User: The target is an MmcQ/YjbR family DNA-binding protein from Maricaulaceae: MSVLNGWPELRAFALALDLPKVEDSVSWGNPGLKAHGKLWTWWAPQEYADAPVFKVAAEEREFLLEAAPDAFFITDHHRPYGLILMRPEAFDPDWARSNLFRVWRQQAPRRFLKDWDEQNADRLKEFGYDNTP

The starting binder is a nanobody: EVQLVESGGGTVQPGGSLRLSCEVSGTILFIYAMGWDRQAPGKQRELVATINFLGNTKYADSVKGRFAISRDKDKNTVYLEMNNLKPEDTAVYYCDVEYWDSVSGRYRRSWGQGTQVTVSS

Predicted complex (target, then binder):
């Protein structure tokens, strides 16, 4: 468990993953990062939550909110969009690393991933992706 | 595909102890929870214990104070220490895992083949 002290620390964490096609973004007044031209992770402003925002699948969100409410929450603003927020004082870097890698891959063009996977087999194995035919 | 390999089952007398282990491997991006279910002959499968990725545990009322669940994150292994065993604990014990499967890209739950625990004099 760690503490995030705002957007600069989330940004530094995400950039330390050293993934290509990542760039700074400001969308709807929120500082964030895009991966492959799509919003990846960002900091929700104080009027909503003052917390990091991540993309998630519906079953995963259901589990996290039920099993780990001390670390994860949702607002009415974010609920319709397949999102979850993490409490900054209870930041879980292992989950965040896995989430950011998964979403980065999901947003990537298929041809890009094919080429990247060929050059980065060791990283794929680190994240539990079996790239062996 | 994930593999769950249970071990540590066996036969003990009432009041005895056993330690179950389950090692999980495969195409796993993240493990959300690991645990143990059990099923006695002619009965429904029931939850025994779970531990989530934050270390929070839950136990069935029938085993509280006697069983202890723990995990080794580095080895993706969950343990169940069973103490003061009673005849009603006799069952097949199944390891279970809730995880993100990196190949299918889905949240999944899987169970092992089970290991027999028998408590009899």
């Amino acid at each position: 468990m760690s503490v995030l002290n705002g957007w600069p620390e989330l940004r530094a964490f995400a950039l330390a993953l050293d993934l290509p096609k990542v760039e700074d973004s400001v969308s709807w007044g929120n500082p964030g990062l895009k991966a492959h031209g799509k919003l990846w992770t960002w900091w929700a402003p104080q009027e909503y939550a003052d917390a990091p925002v991540f993309k998630v699948a519906a079953e995963e969100r259901e589990f996290l909110l039920e099993a780990a409410p001390d670390a994860f929450f949702i607002t009415d603003h974010h609920r319709p969009y397949g999102l979850i927020l993490m409490r900054p004082e209870a930041f879980d870097p292992d989950w965040a690393r896995s989430n950011l890698f998964r979403v980065w891959r999901q947003q990537a063009p298929r041809r890009f991933l094919k080429d990247w996977d060929e050059q980065n087999a060791d990283r794929l194995k680190e994240f539990g992706y079996d790239n062996t035919p | 595909e994930v593999q769950l390999v249970e071990s540590g089952g066996g036969t003990v007398q009432p009041g005895g102890s056993l330690r179950l282990s389950c090692e999980v491997s495969g195409t796993i991006l993240f493990i959300y929870a690991m645990g143990w279910d059990r099923q006695a002959p002619g009965k429904q499968r029931e939850l025994v214990a779970t531990i989530n990725f934050l270390g929070n545990t839950k136990y069935a009322d029938s085993v509280k104070g006697r069983f202890a669940i723990s995990r080794d994150k580095d080895k993706n292994t969950v343990y169940l220490e069973m103490n003061n065993l009673k005849p009603e604990d006799t069952a097949v014990y199944y390891c279970d895992v809730e995880y993100w499967d990196s190949v299918s890209g889905r949240y999944r739950r899987s169970w092992g083949q089970g290991t027999q625990v028998t408590v009899s004099s």

How does it sit on the target?

Advisor: Every structure and binding outcome here is a prediction from a modelled interface, not a measurement. Numbering is sequential along each chain, with no antibody scheme.

The nanobody lies mostly against helices. In CDR1, L29 and F30 cover a patch including target W95, S98 and R102, while Y32 hydrogen-bonds to target E60 and, like A33, rests on target F63. In CDR2, N52 bonds to the backbone of target A67, and F53 and L54 meet largely hydrophobic surface. CDR3 sets W100 against target A57 and R102, S102 by target G128 and Y129, and Y107 along target E59, E60 and F63.

User: Does the replacement F30Y leave the binder's affinity intact?

Advisor: No, predicted affinity drops sharply. F30 nestles against target D94, W95 and S98, but with tyrosine the nanobody has no reliable placement. The added hydroxyl may be too bulky or polar for this spot. The starting sequence remains the working design.

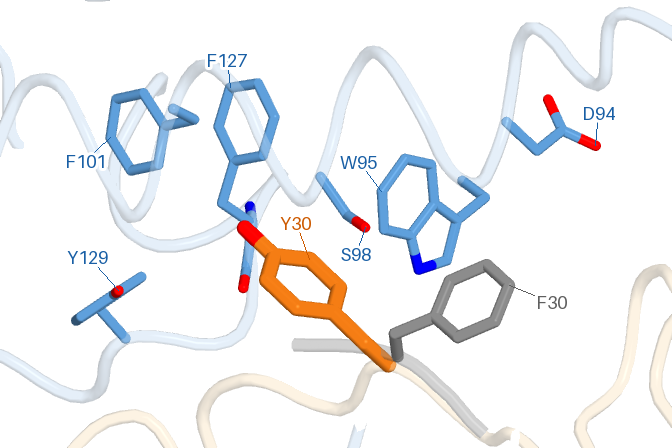
F30Y is laid onto the earlier pose near target D94, W95 and S98, with the old side chain gray, the new one orange and target residues blue. Only one of the repeated predictions is pictured each time, with dashes for its possible hydrogen bonds; a bond that most other predictions lack is treated as absent in the text.

User: What is the expected binding outcome of W100I?

Advisor: Probably much improved binding. The smaller CDR3 side chain keeps target R102 and trades target A57 for E60. Binder Y32 gains packing and a hydrogen bond with target W95, L29 shifts from target S98 and F127 to G128, and binder S102 loses its bond to target G128. Removing the bulky indole may let CDR1 settle better. W100I enters the working design.

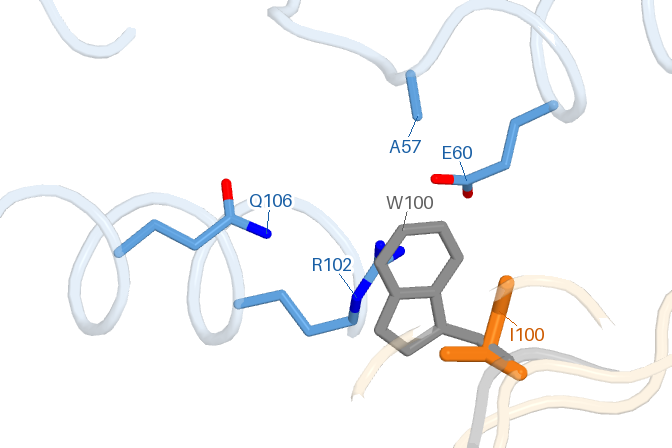
W100I is shown with target A57, E60 and R102.

User: In which direction does L54I push binding?

Advisor: Steeply downward, by prediction. In the working design, this CDR2 leucine touches target M1 and D92. Isoleucine meets target A68 instead, while binder S102 picks up target Y129. The two side chains are equal in size, so branching nearer the backbone may be the difficulty here. Leucine stays.

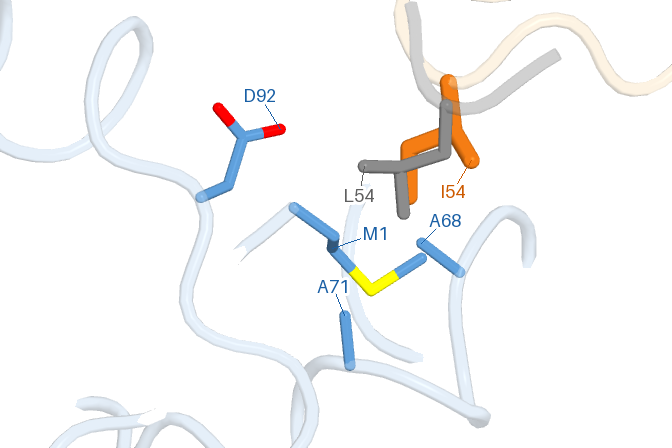
L54I is shown with target M1, A68 and D92.

User: Predict the outcome of S102D on complex formation.

Advisor: Complex formation is predicted to be strongly disfavoured. Binder S102, in CDR3, only grazes target G128 and Y129, yet aspartate leaves the bound arrangement uncertain. Such light contact explains little, though a negative charge near target D130 could be unwelcome. Serine is kept.

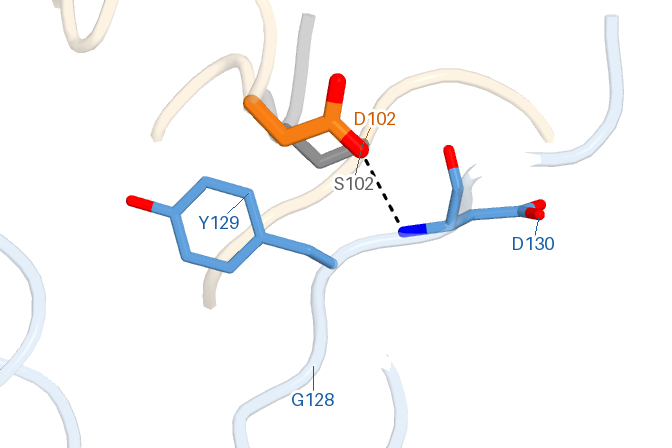
S102D is shown with target G128, Y129 and D130.

User: How's binding affected by Y32H?

Advisor: Very negatively, in the model. Histidine preserves this CDR1 position's hydrogen bond to target E60 and its packing against E60, F63 and L64. However, it loses both the bond and the packing with target W95, and binder I100 parts from target E60. The shorter ring apparently cannot span from E60 to W95, so tyrosine stays.

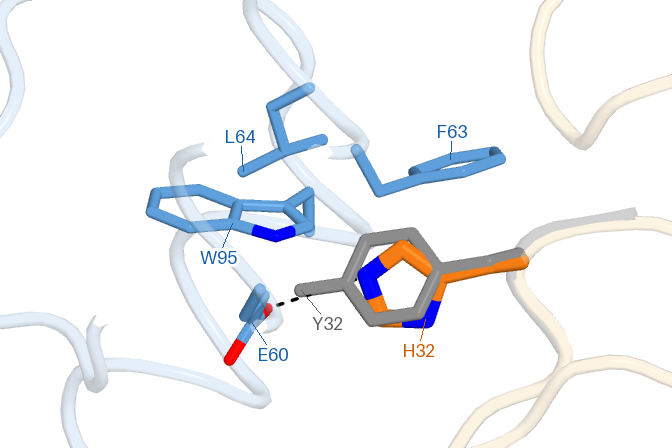
Y32H is shown with target E60, F63, L64 and W95.

User: Does Y32F leave affinity intact?

Advisor: No, computed affinity falls a long way, and no dependable complex emerges. Phenylalanine retains the ring but lacks the hydroxyl that can bond to target E60 and W95, which suggests that aromatic packing alone is insufficient here. The working design is unchanged.

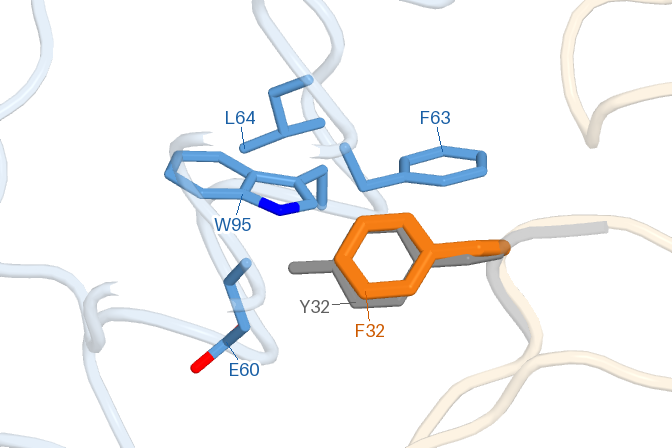
Y32F is laid onto the earlier pose among target E60, F63, L64 and W95.

User: What outcome is expected from Y107L?

Advisor: Probably improved binding. Leucine at this CDR3 position still lies against target E59 and E60 but gives up target F63. No new contact accounts for the gain, although a smaller side chain may fit more easily along the helix. Y107L is carried forward with W100I.

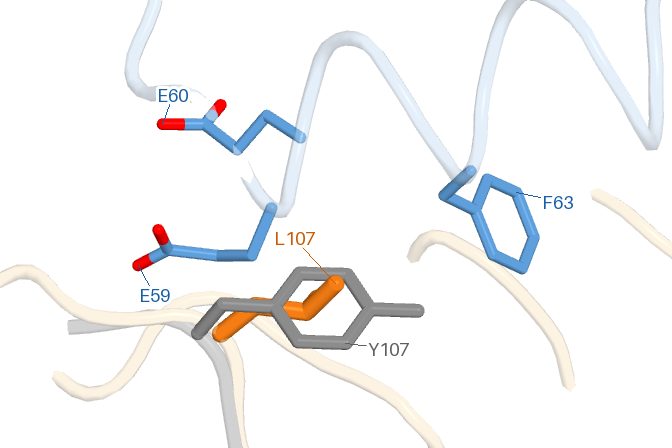
Y107L is shown with target E59, E60 and F63.

User: Which way does Y32N push binding?

Advisor: Far downward, according to the prediction, with no trustworthy bound position. Asparagine can form hydrogen bonds, but it is probably too short to link target E60 and W95, and it has no ring to lay against target F63 and L64. Y32 is retained.

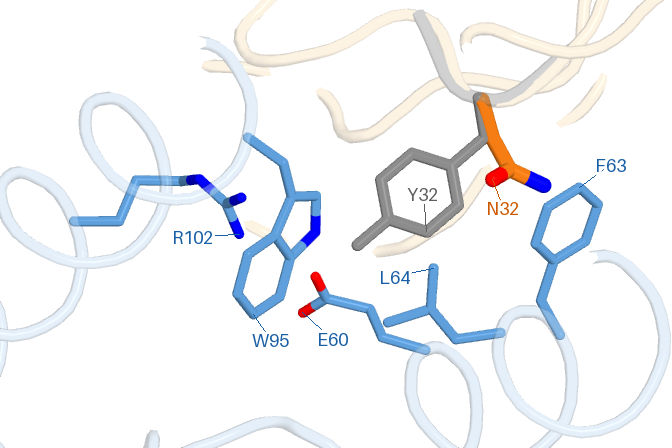
Y32N is laid onto the earlier pose near target E60, F63, L64 and W95.

User: Predict what L54V does to complex formation.

Advisor: It is predicted to be heavily disfavoured. Leucine now touches target D92, whereas valine meets target M1 and A68. Binder F53 gains target A68 and L107 gains a backbone hydrogen bond with target E59, but binder A33 loses target F63. The shorter side chain may seat CDR2 less well despite the added contacts. Leucine stays.

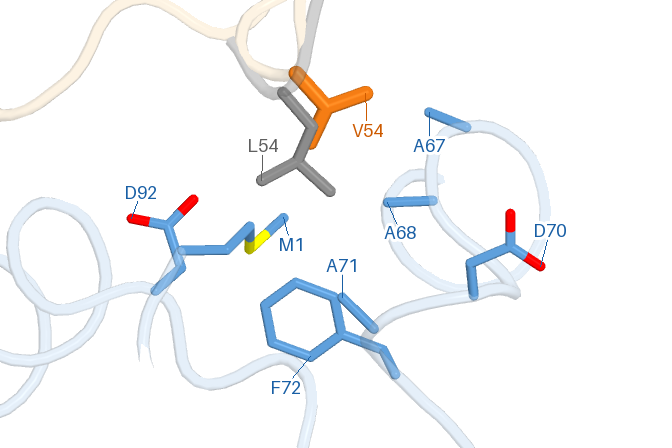
L54V is shown with target M1, A68 and D92.

User: How's binding affected by F30K?

Advisor: Negatively, by a wide predicted margin. Lysine holds on to target W95 but loses D94 and S98. In CDR2, L54 gains target M1 and F53 leaves target D92. A flexible, charged chain seems a poor substitute for a flat ring on this helix, even with an acidic residue nearby. F30 remains.

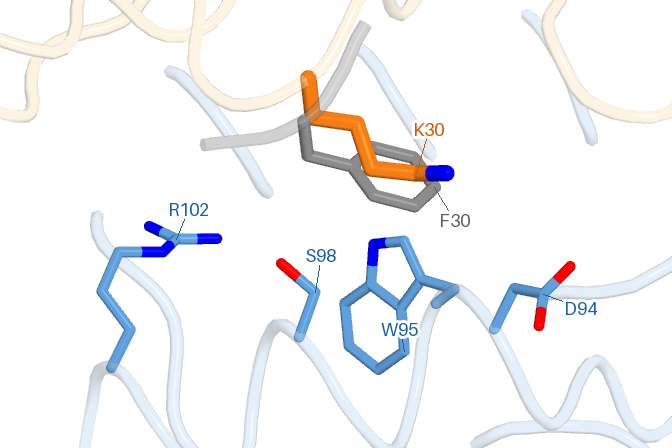
F30K is shown with target D94, W95 and S98.

User: Is affinity intact after Y32D?

Advisor: No, modelled affinity drops greatly, and the nanobody's placement is unresolved. Aspartate removes the ring that reaches across to target W95 and would put a negative charge near target E60, where repulsion is plausible. The working design keeps tyrosine.

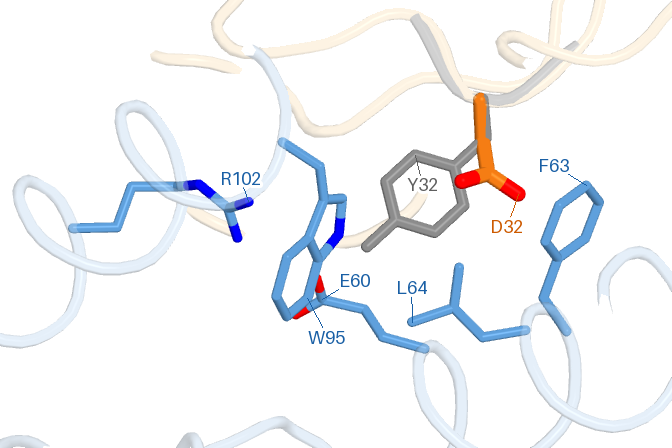
Y32D is laid onto the earlier pose near target E60, F63, L64 and W95.

User: What is the expected outcome of L29E?

Advisor: Probably much diminished binding. This CDR1 leucine rests against target R102, G128 and Y129. Glutamate loses G128 but adds a salt bridge to R102 and a hydrogen bond to Y129. Binder S102 also gains target Y129, while A33 loses target F63. The new polar bonds may not repay the cost of stripping water from a carboxylate. L29 is kept.

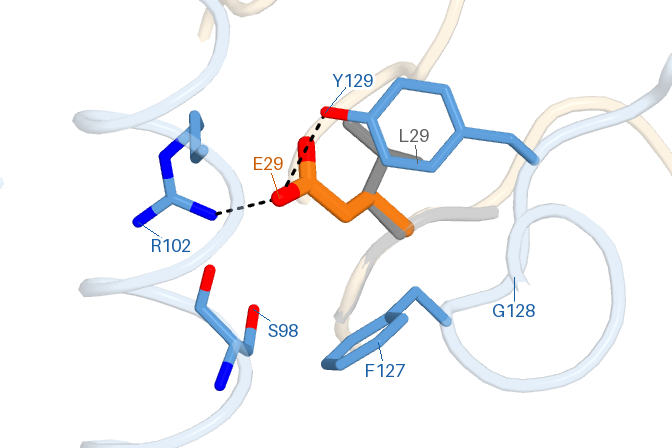
L29E is shown with target R102, G128 and Y129.

User: In which direction does G105D push binding?

Advisor: Upward, in the prediction. This CDR3 glycine has no lasting contact with the target. Aspartate forms a salt bridge and a backbone hydrogen bond with target R102, plus a hydrogen bond to target Q106, and binder S102 settles against target Y129. The charge probably helps because it adds complementary partners without sacrificing existing packing. G105D joins the working design.

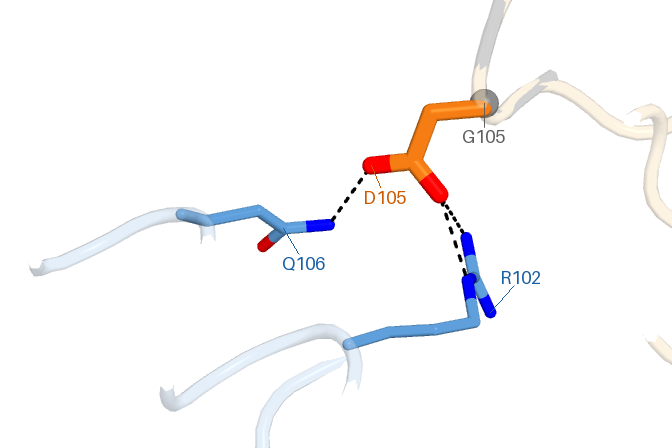
G105D is shown with target R102 and Q106.

User: Predict the outcome of L54I on complex formation in this working design.

Advisor: It is predicted to leave complex formation about the same. Isoleucine now keeps target D92 and adds target M1 and A71, while binder S102 loses target Y129. Retaining D92 may be what separates this step from the earlier isoleucine and valine replacements. With no clear gain, leucine stays.

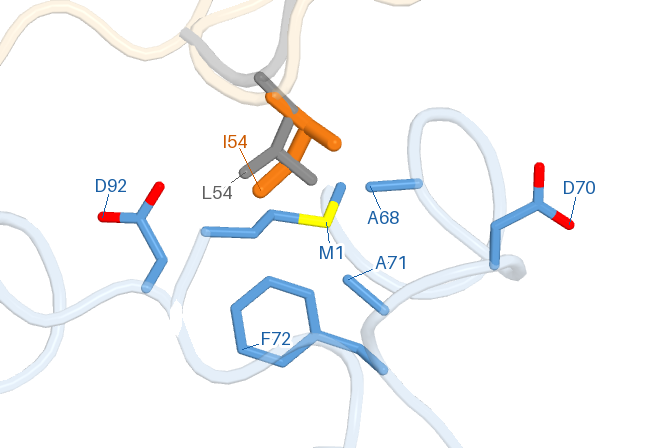
L54I is shown with target M1, A71 and D92.

User: How's binding affected by A33L?

Advisor: Negatively, and the computed loss is large. Both side chains touch target F63 from CDR1, so the contacts do not explain it, though leucine may crowd a space suited to a methyl group. Alanine remains.

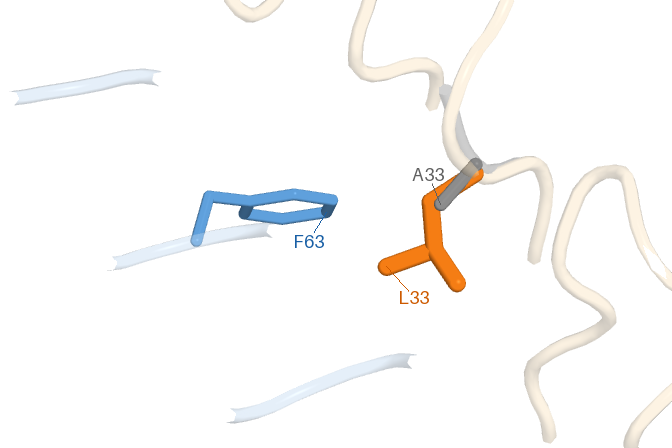
A33L is shown with target F63.

User: Which design comes out best, and what does this target want?

Advisor: The best is W100I/Y107L/G105D, predicted to bind far better than the start, with a confidently modelled interface: EVQLVESGGGTVQPGGSLRLSCEVSGTILFIYAMGWDRQAPGKQRELVATINFLGNTKYADSVKGRFAISRDKDKNTVYLEMNNLKPEDTAVYYCDVEYIDSVSDRLRRSWGQGTQVTVSS

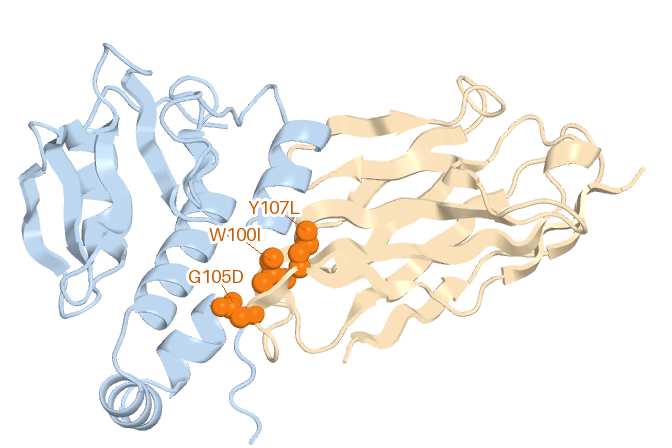
The whole complex shows the target in pale blue and the binder in pale orange, with the W100I/Y107L/G105D side chains as orange spheres.

The predictions favour a closely fitted CDR1. Binder position 32 wants tyrosine, whose ring covers target F63 and L64 while its hydroxyl links target E60 and W95. Phenylalanine suits position 30 against target D94, W95 and S98, leucine suits 29, and small alanine suits 33. In CDR2, leucine at 54 beside target D92 is the safer choice, since tolerance of isoleucine depends on the rest of the design.

In CDR3, the predictions favour medium aliphatic side chains over the original aromatics at 100 and 107, and aspartate at 105 facing target R102 and Q106. The final model also has binder F53 and E98 packing on the target, N52 and N56 bonding to target A67 and D70, and binder K73 and R106 pairing with target D94 and E59, though no step tests these.

The predictions argue against shortening Y32 or removing its hydroxyl, adding a hydroxyl or positive charge at 30, enlarging 33, and using valine at 54. They also disfavour acids at binder 29 and 102, so a nearby target arginine is not, by itself, a reason to add negative charge.